The target is a DUF6057 family protein from Bacteroidales.

Target sequence: MLNLGPELSYLCDRDSTNRMAFEYLMSNLILSNQITRFAENLGRIRNFAYPSLPRLYEEALYSYKLGVDDETFQALGFTISQETEKRFRNYYILYQHKELKKLKEQFGDTFWYYLHFLSPYGNKIIDK

Starting minibinder: SKQERILEYMKKNLSPKEYRIQKVLVESPEAKNPKYLLDLVRGIANAAGEKIAETLEKIVEED

Computed backbone of the complex, before any changes:
């Protein structure tokens, strides 16, 4: 994977209205398991007229929340919906029981499934 | 309480990240159901080992 993070970050800094650069940056960070850097850059979303956090962004943000203390997460100024919390609980119960068929059928389109089963970076959060 | 004992054991025996995950599960509304809570702690055997899961099962099953 090309290291596009710094270039995309630079474009976002130069033009805070560049939606394409922002979306490519966030996708690159999510797909490369750079969850800490994803969270650090999520505030840029306030420069755009998103009606709500995209579901995959919220899923990745929840993974960040679980890896840091409450004060660190609260400082970002985002909240996690009750629906995402419930979906994670259902996912994780199936995951720890190794219900692989149900995981794929019910959660195969989630960031959590990508992280655990599909990512070429394995189940590691890179650049913590 | 039973919940408090479960969480104290988990905090001492799981990694900080795994503890945060299990705390979310244990504190959920669904975990008020003893059958749900038992199923939850049995699943920990795959991630944290059978001894930890067995100890937690005993706590869940106490009168």
């Amino acid at each position: 994977m090309l290291n596009l993070g710094p270039e995309l970050s630079y474009l976002c800094d130069r033009d805070s209205t560049n939606r394409m650069a922002f979306e490519y940056l966030m996708s690159n960070l999510i797909l490369s398991n750079q969850i800490t850097r994803f969270a650090e850059n999520l505030g840029r979303i306030r420069n755009f007229a998103y009606p709500s956090l995209p579901r995959l962004y919220e899923e990745a943000l929840y993974s960040y929340k679980l890896g840091v203390d409450d004060e660190t997460f609260q400082a970002l100024g985002f909240t996690i919906s009750q629906e995402t919390e419930k979906r994670f609980r259902n996912y994780y119960i199936l995951y720890q029981h190794k219900e692989l068929k149900k995981l794929k059928e019910q959660f195969g389109d989630t960031f959590w499934y990508y992280l655990h089963f599909l990512s070429p970076y394995g189940n590691k959060i890179i650049d913590k | 309480s039973k919940q408090e004992r479960i969480l104290e054991y988990m905090k001492k025996n799981l990694s900080p990240k795994e503890y945060r995950i299990q705390k979310v599960l244990v504190e959920s509304p669904e975990a008020k159901n003893p059958k749900y809570l038992l199923d939850l702690v049995r699943g920990i055997a795959n991630a944290a080992g059978e001894k930890i899961a067995e100890t937690l099962e005993k706590i869940v099953e106490e009168d």

All structures and binding effects here come from a computer model and its scoring of the interface, not from measurement.

The first candidate combines K to Y at position 17 with S to N at position 28, and it is predicted to destabilize the complex severely. In helix 2 of the binder, Y17 lies against target L66 and G67, where the lysine made only glancing contact. In the following loop, N28 barely reaches target R89, which S28 rested against. The binder shifts, and its E30 loses a salt bridge to that arginine. Either replacement could be responsible, and the starting design remains the template, the best design so far.

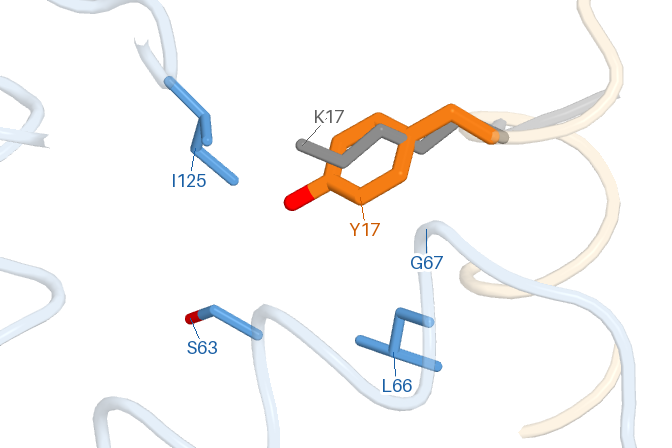
K to Y at position 17 beside target S63, L66, G67 and I125, with the old side chain gray, the new one orange and target residues blue. Each close-up shows one of several predicted models, with close polar atoms joined by dashes; some don't hold up in repeat predictions, and the text doesn't count them.

With S to W at position 28 alone, the modelled interaction gets much weaker. Serine fits against target R89, whereas the tryptophan variant cannot be placed reliably on the target. A plausible reading is that this loop position has little room for a large ring.

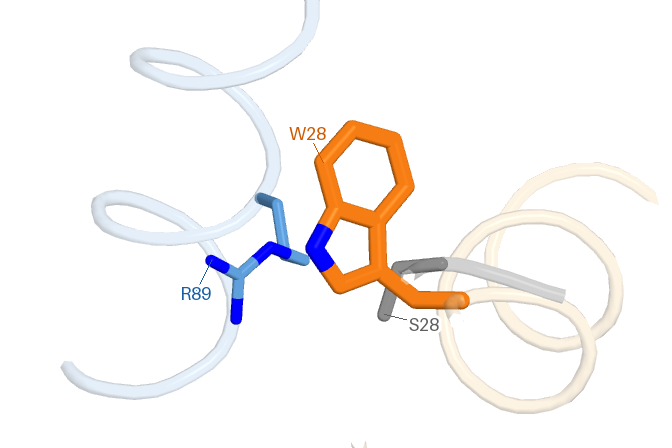
S to W at position 28, beside target R89.

Next door, P to L at position 29 is predicted to be very damaging. The proline only grazes target R89, yet without it the model finds no convincing binding arrangement. Proline restricts the backbone, so it may shape the loop that presents binder S28 and E30 to that arginine.

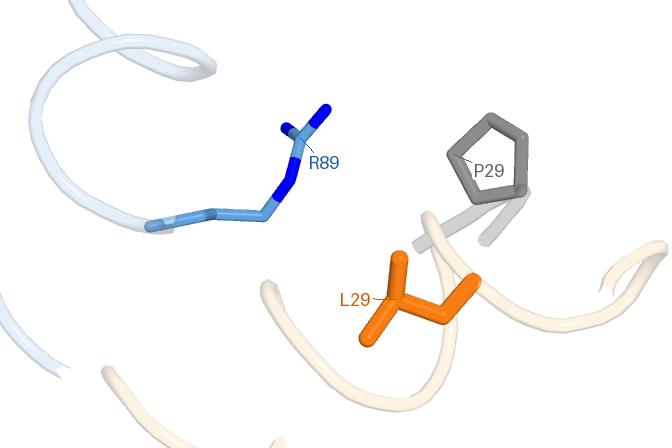
P to L at position 29, overlaid on the template's pose near target R89.

K to M at position 17 is inferior by the score. Methionine settles against target L66, which the lysine only brushed, but binder I21 comes off L66 and binder R20 stops packing against target V68. The new hydrophobic contact seems to rearrange its neighbours without adding anything overall.

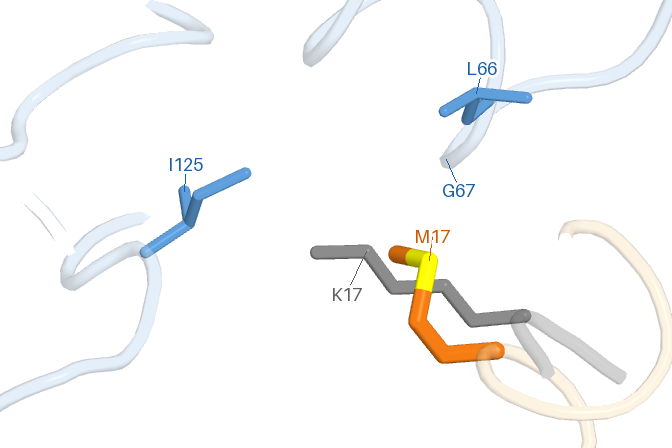
K to M at position 17, with target L66, G67 and I125.

In helix 3, N to I at position 46 is predicted to destabilize the complex strongly. The asparagine hydrogen-bonds to the backbone of target Q96 and leans on K98. Isoleucine touches target H97 and K98, but its side chain cannot form that bond, which suggests that a polar group matters here. Hydrogen bonds from binder D39 to target H97 and from binder R20 to target V68 also disappear.

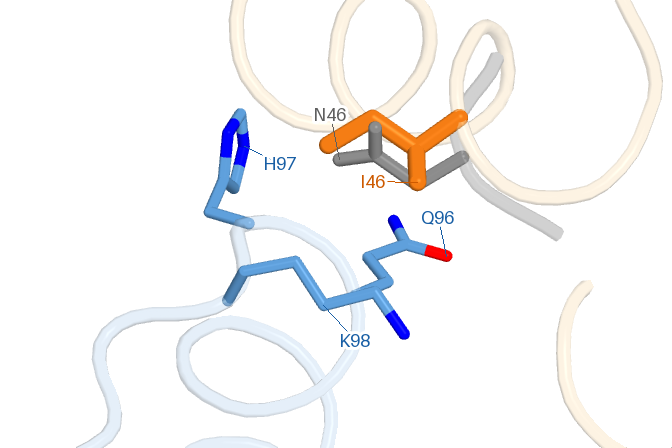
N to I at position 46, with target Q96, H97 and K98.

Pairing K to E at position 17 with G to D at position 43 gives a candidate that is far inferior by the score. E17 meets target I126, while D43 presses against target Q96 and H97 and hydrogen-bonds to the histidine. Binder D39, however, loses its own bonds to H97. The glycine may let helix 3 approach closely, though the pairing leaves the cause open.

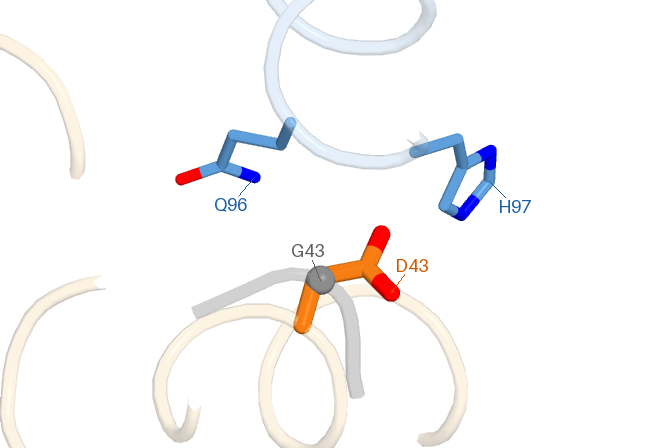
G to D at position 43, facing target Q96 and H97.

R to T at position 20 is predicted to stabilize the complex, and this candidate becomes the template. The arginine lay along target L66 and V68 and hydrogen-bonded to their backbones. The much shorter threonine keeps only the packing against L66, and binder I21 loses its contact with that leucine. These losses do not explain the improvement.

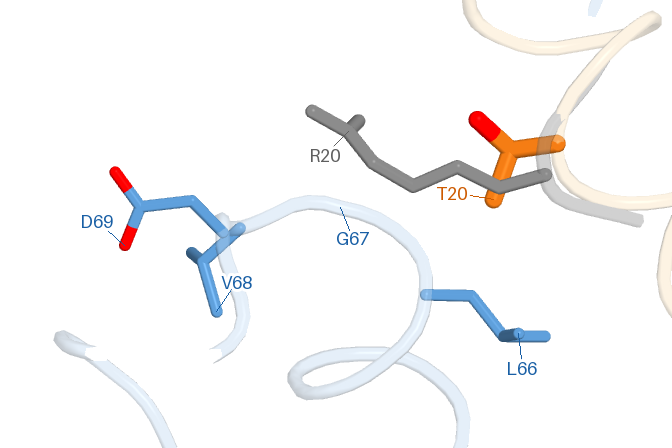
R to T at position 20, with target L66, G67, V68 and D69.

On the T20 template, E to L at position 18 plus I to M at position 44 makes the modelled interaction much weaker. Leucine cannot keep the glutamate's hydrogen bond to target Y92, and M44 skims target Q96 just as isoleucine did. Binder Y36 also leaves target I93. These modest changes do not clearly account for so large a drop.

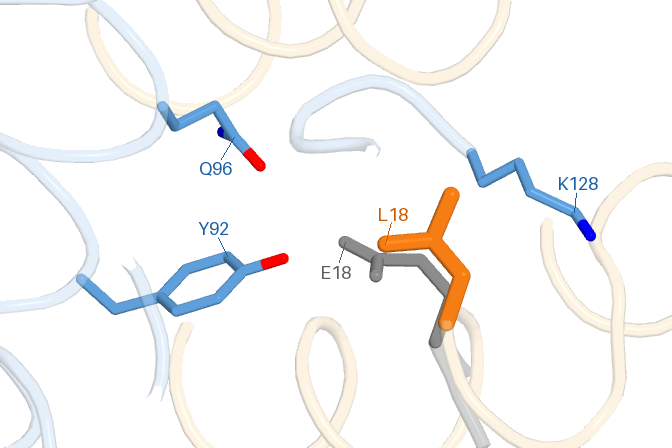
E to L at position 18, with target Y92, Q96 and K128.

K to R at position 17 is predicted to be tolerated, with about the same result as the template, which is kept. Here the lysine has no lasting contact, and arginine only brushes target S63, L66, G67 and I125. Exchanging one long, positive side chain for another at the rim apparently changes little.

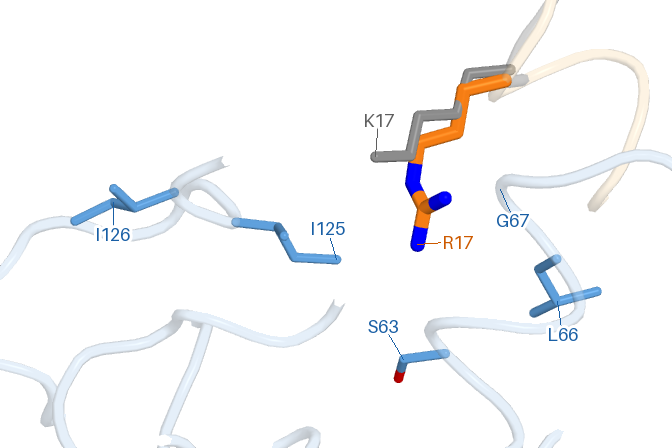
K to R at position 17, near target S63, L66, G67, I125 and I126.

E to D at position 18 leaves the modelled interaction essentially unchanged, so the template keeps E18. The shorter acid loses the hydrogen bond to target Y92. Meanwhile binder K17 picks up target K128, and binder T20 moves from target L66 to I126. The bond to Y92 therefore looks dispensable in this background, or at least replaceable by other contacts.

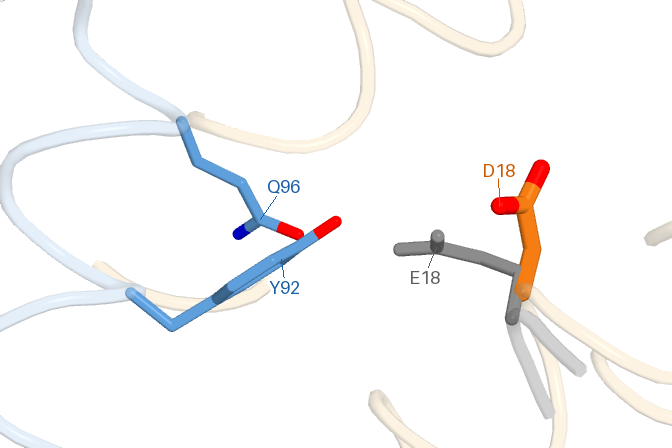
E to D at position 18, with target Y92 and Q96.

Together, N to D at position 46 and A to Y at position 47 are predicted to be damaging. D46 forms a salt bridge with target K98 but gives up the hydrogen bond to the Q96 backbone. Y47 only grazes target Q96, from a position that had no steady contact. Aspartate lacks the amide's hydrogen-bond donor, and the charge pair may not compensate, although the tyrosine could also be at fault.

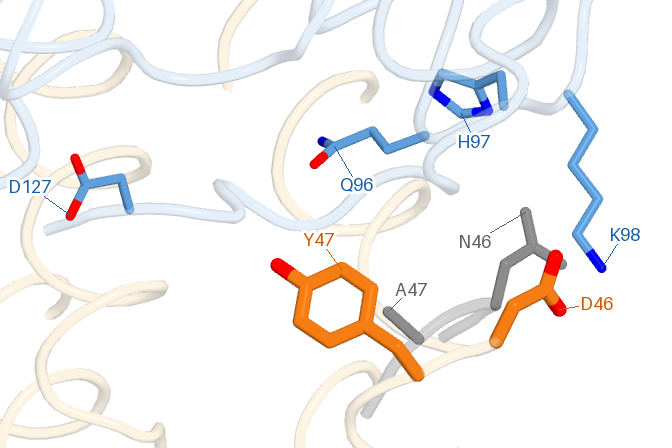
N to D at position 46 and A to Y at position 47, with target Q96, H97, K98 and D127.

A candidate with L to W at position 25 and N to Q at position 46 is far inferior by the score. In the template, L25 rests on target R89 and N46 bonds to target Q96, but the variant has no trustworthy bound structure. Both side chains grow, so crowding at either site is possible.

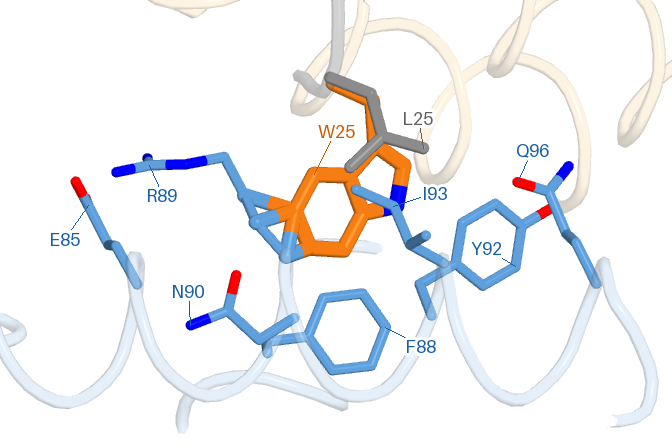
L to W at position 25, among target residues including F88, R89, Y92 and I93.

After L to E at position 40, the modelled interaction gets far weaker. The hydrogen bond from this residue's backbone to target Q96 survives, but the leucine's packing against target I93 is gone. The likely cost is putting a carboxylate, which prefers water, where a hydrophobic side chain covered a hydrophobic partner.

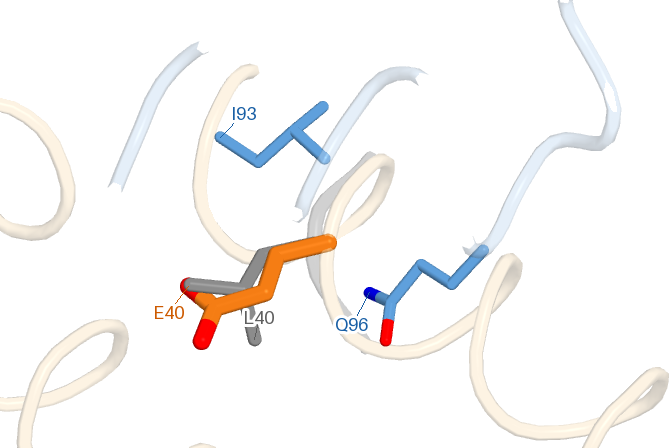
L to E at position 40, with target I93 and Q96.

A to P at position 47 is predicted to destabilize the complex greatly. The alanine has no steady target contact to lose, yet the model can no longer place the binder with confidence. Proline lacks the backbone NH used in helical hydrogen bonds, so it may distort helix 3 right beside binder N46.

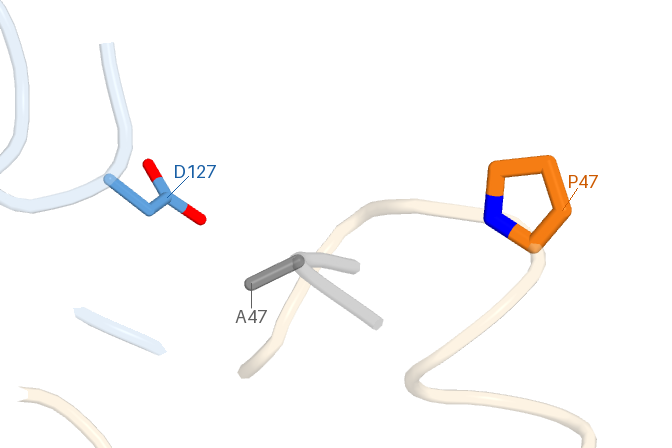
A to P at position 47, overlaid on the template's pose with target D127.

Combining L to I at position 25 with L to R at position 40 is predicted to be highly damaging. The two leucines lay against target R89 and I93 respectively, and no reliable complex emerges without them. A charge at position 40 is a reasonable suspect given the glutamate result, but the branched isoleucine may contribute too.

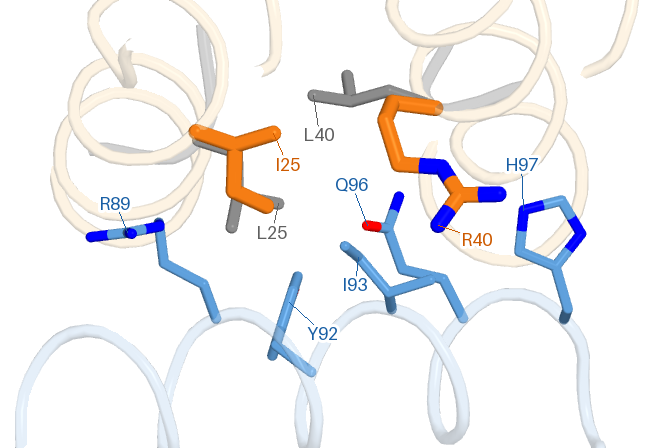
L to R at position 40 and L to I at position 25, with target R89, Y92, I93, Q96 and H97.

T to Q at position 20 with G to M at position 43 comes out far inferior by the score. Q20 has a looser contact with target L66 than threonine had. M43 packs against target Q96 and H97, but the backbone hydrogen bonds from binder L40 and D39 to those residues vanish, and L40 leaves target I93. Binder L25 does gain target Y92. As with aspartate, a side chain at 43 appears to disturb the seating of helix 3, though neither candidate isolates it.

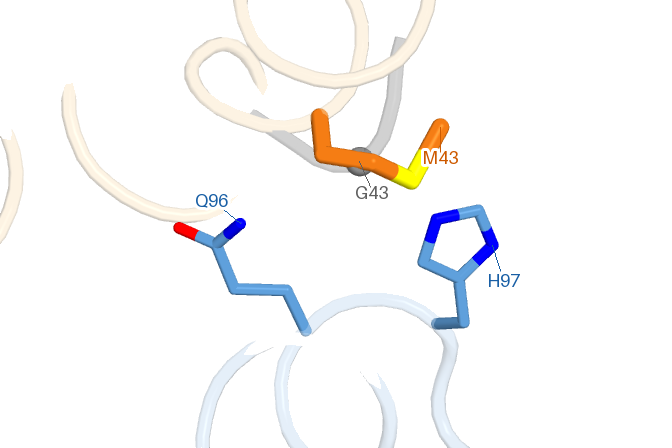
G to M at position 43, facing target Q96 and H97.

T to R at position 20 with A to V at position 47 is predicted to be advantageous, and the candidate becomes the new template. The restored arginine recovers its packing and backbone hydrogen bonds at target L66 and V68. Valine reaches target Y95 and Q96, where alanine had no lasting contact, probably because its compact, nonpolar branch covers unused surface. Binder I21, V24 and L25 gain contacts with target L66, E85 and I93 respectively, while binder Y36 leaves I93.

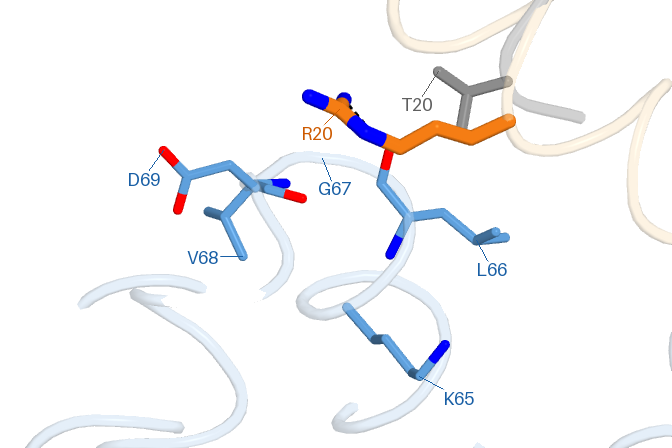
T to R at position 20, with target K65, L66, G67, V68 and D69.

On this template, E to D at position 18 plus R to Y at position 20 makes the modelled interaction much weaker. Neither new residue holds a steady contact, so the hydrogen bonds to target Y92, L66 and V68 are lost, along with the contacts just gained by binder I21, V24 and L25. Since D18 was tolerated earlier, tyrosine is the likelier cause, although the background differs.

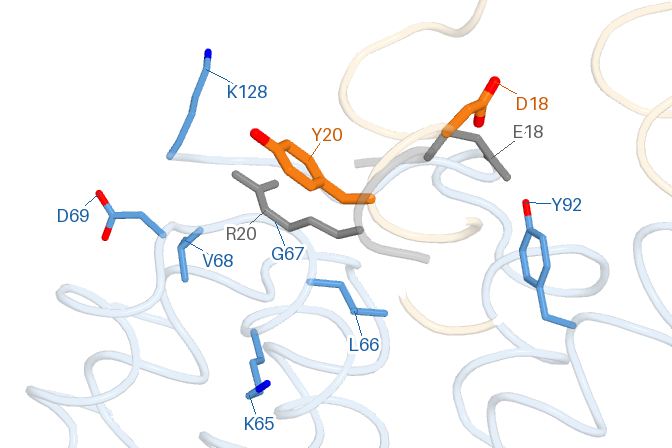
R to Y at position 20 and E to D at position 18, with target residues including L66, V68, Y92 and K128.

The best design overall is the template carrying R20 and V47: SKQERILEYMKKNLSPKEYRIQKVLVESPEAKNPKYLLDLVRGIANVAGEKIAETLEKIVEED

It is far superior to the starting design by the score, and its interface is predicted with confidence. Because position 20 has returned to arginine, the only net replacement is A to V at position 47, which therefore accounts for the predicted gain over the start.

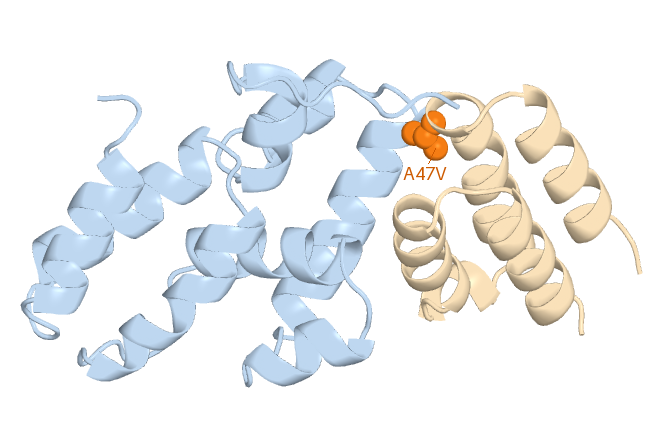
The final complex, with the target pale blue, the binder pale orange and the A to V replacement at position 47 as orange spheres.

The predictions favor a binder that covers the target's helical stretch from E85 to H97 with moderately sized hydrophobic side chains. On helix 2, I21 meets target L66, F88 and Y92, V24 meets target E85 and R89, and L25 meets target R89 and I93. On helix 3, they favor leucine at 40 against target I93 and valine at 47 against target Y95 and Q96.

Polar contacts surround this patch: binder Q22 and N46 bond to target Q96, binder D39 to target H97, and binder E30 pairs with target R89. Of these, only N46 is varied, and every candidate replacing it does worse. Position 20 accepts arginine or threonine, with threonine ahead alongside A47 and untested alongside V47. In the T20 background, position 17 takes lysine or arginine and position 18 takes either acid.

The predictions argue against a charge at 40, proline at 47, methionine at 17, a bulky ring at 28 and leucine in place of P29. More tentatively, they favor keeping glycine at 43. An added contact looks most promising when, as with V47, it leaves the existing hydrogen bonds to target Q96 and H97 intact.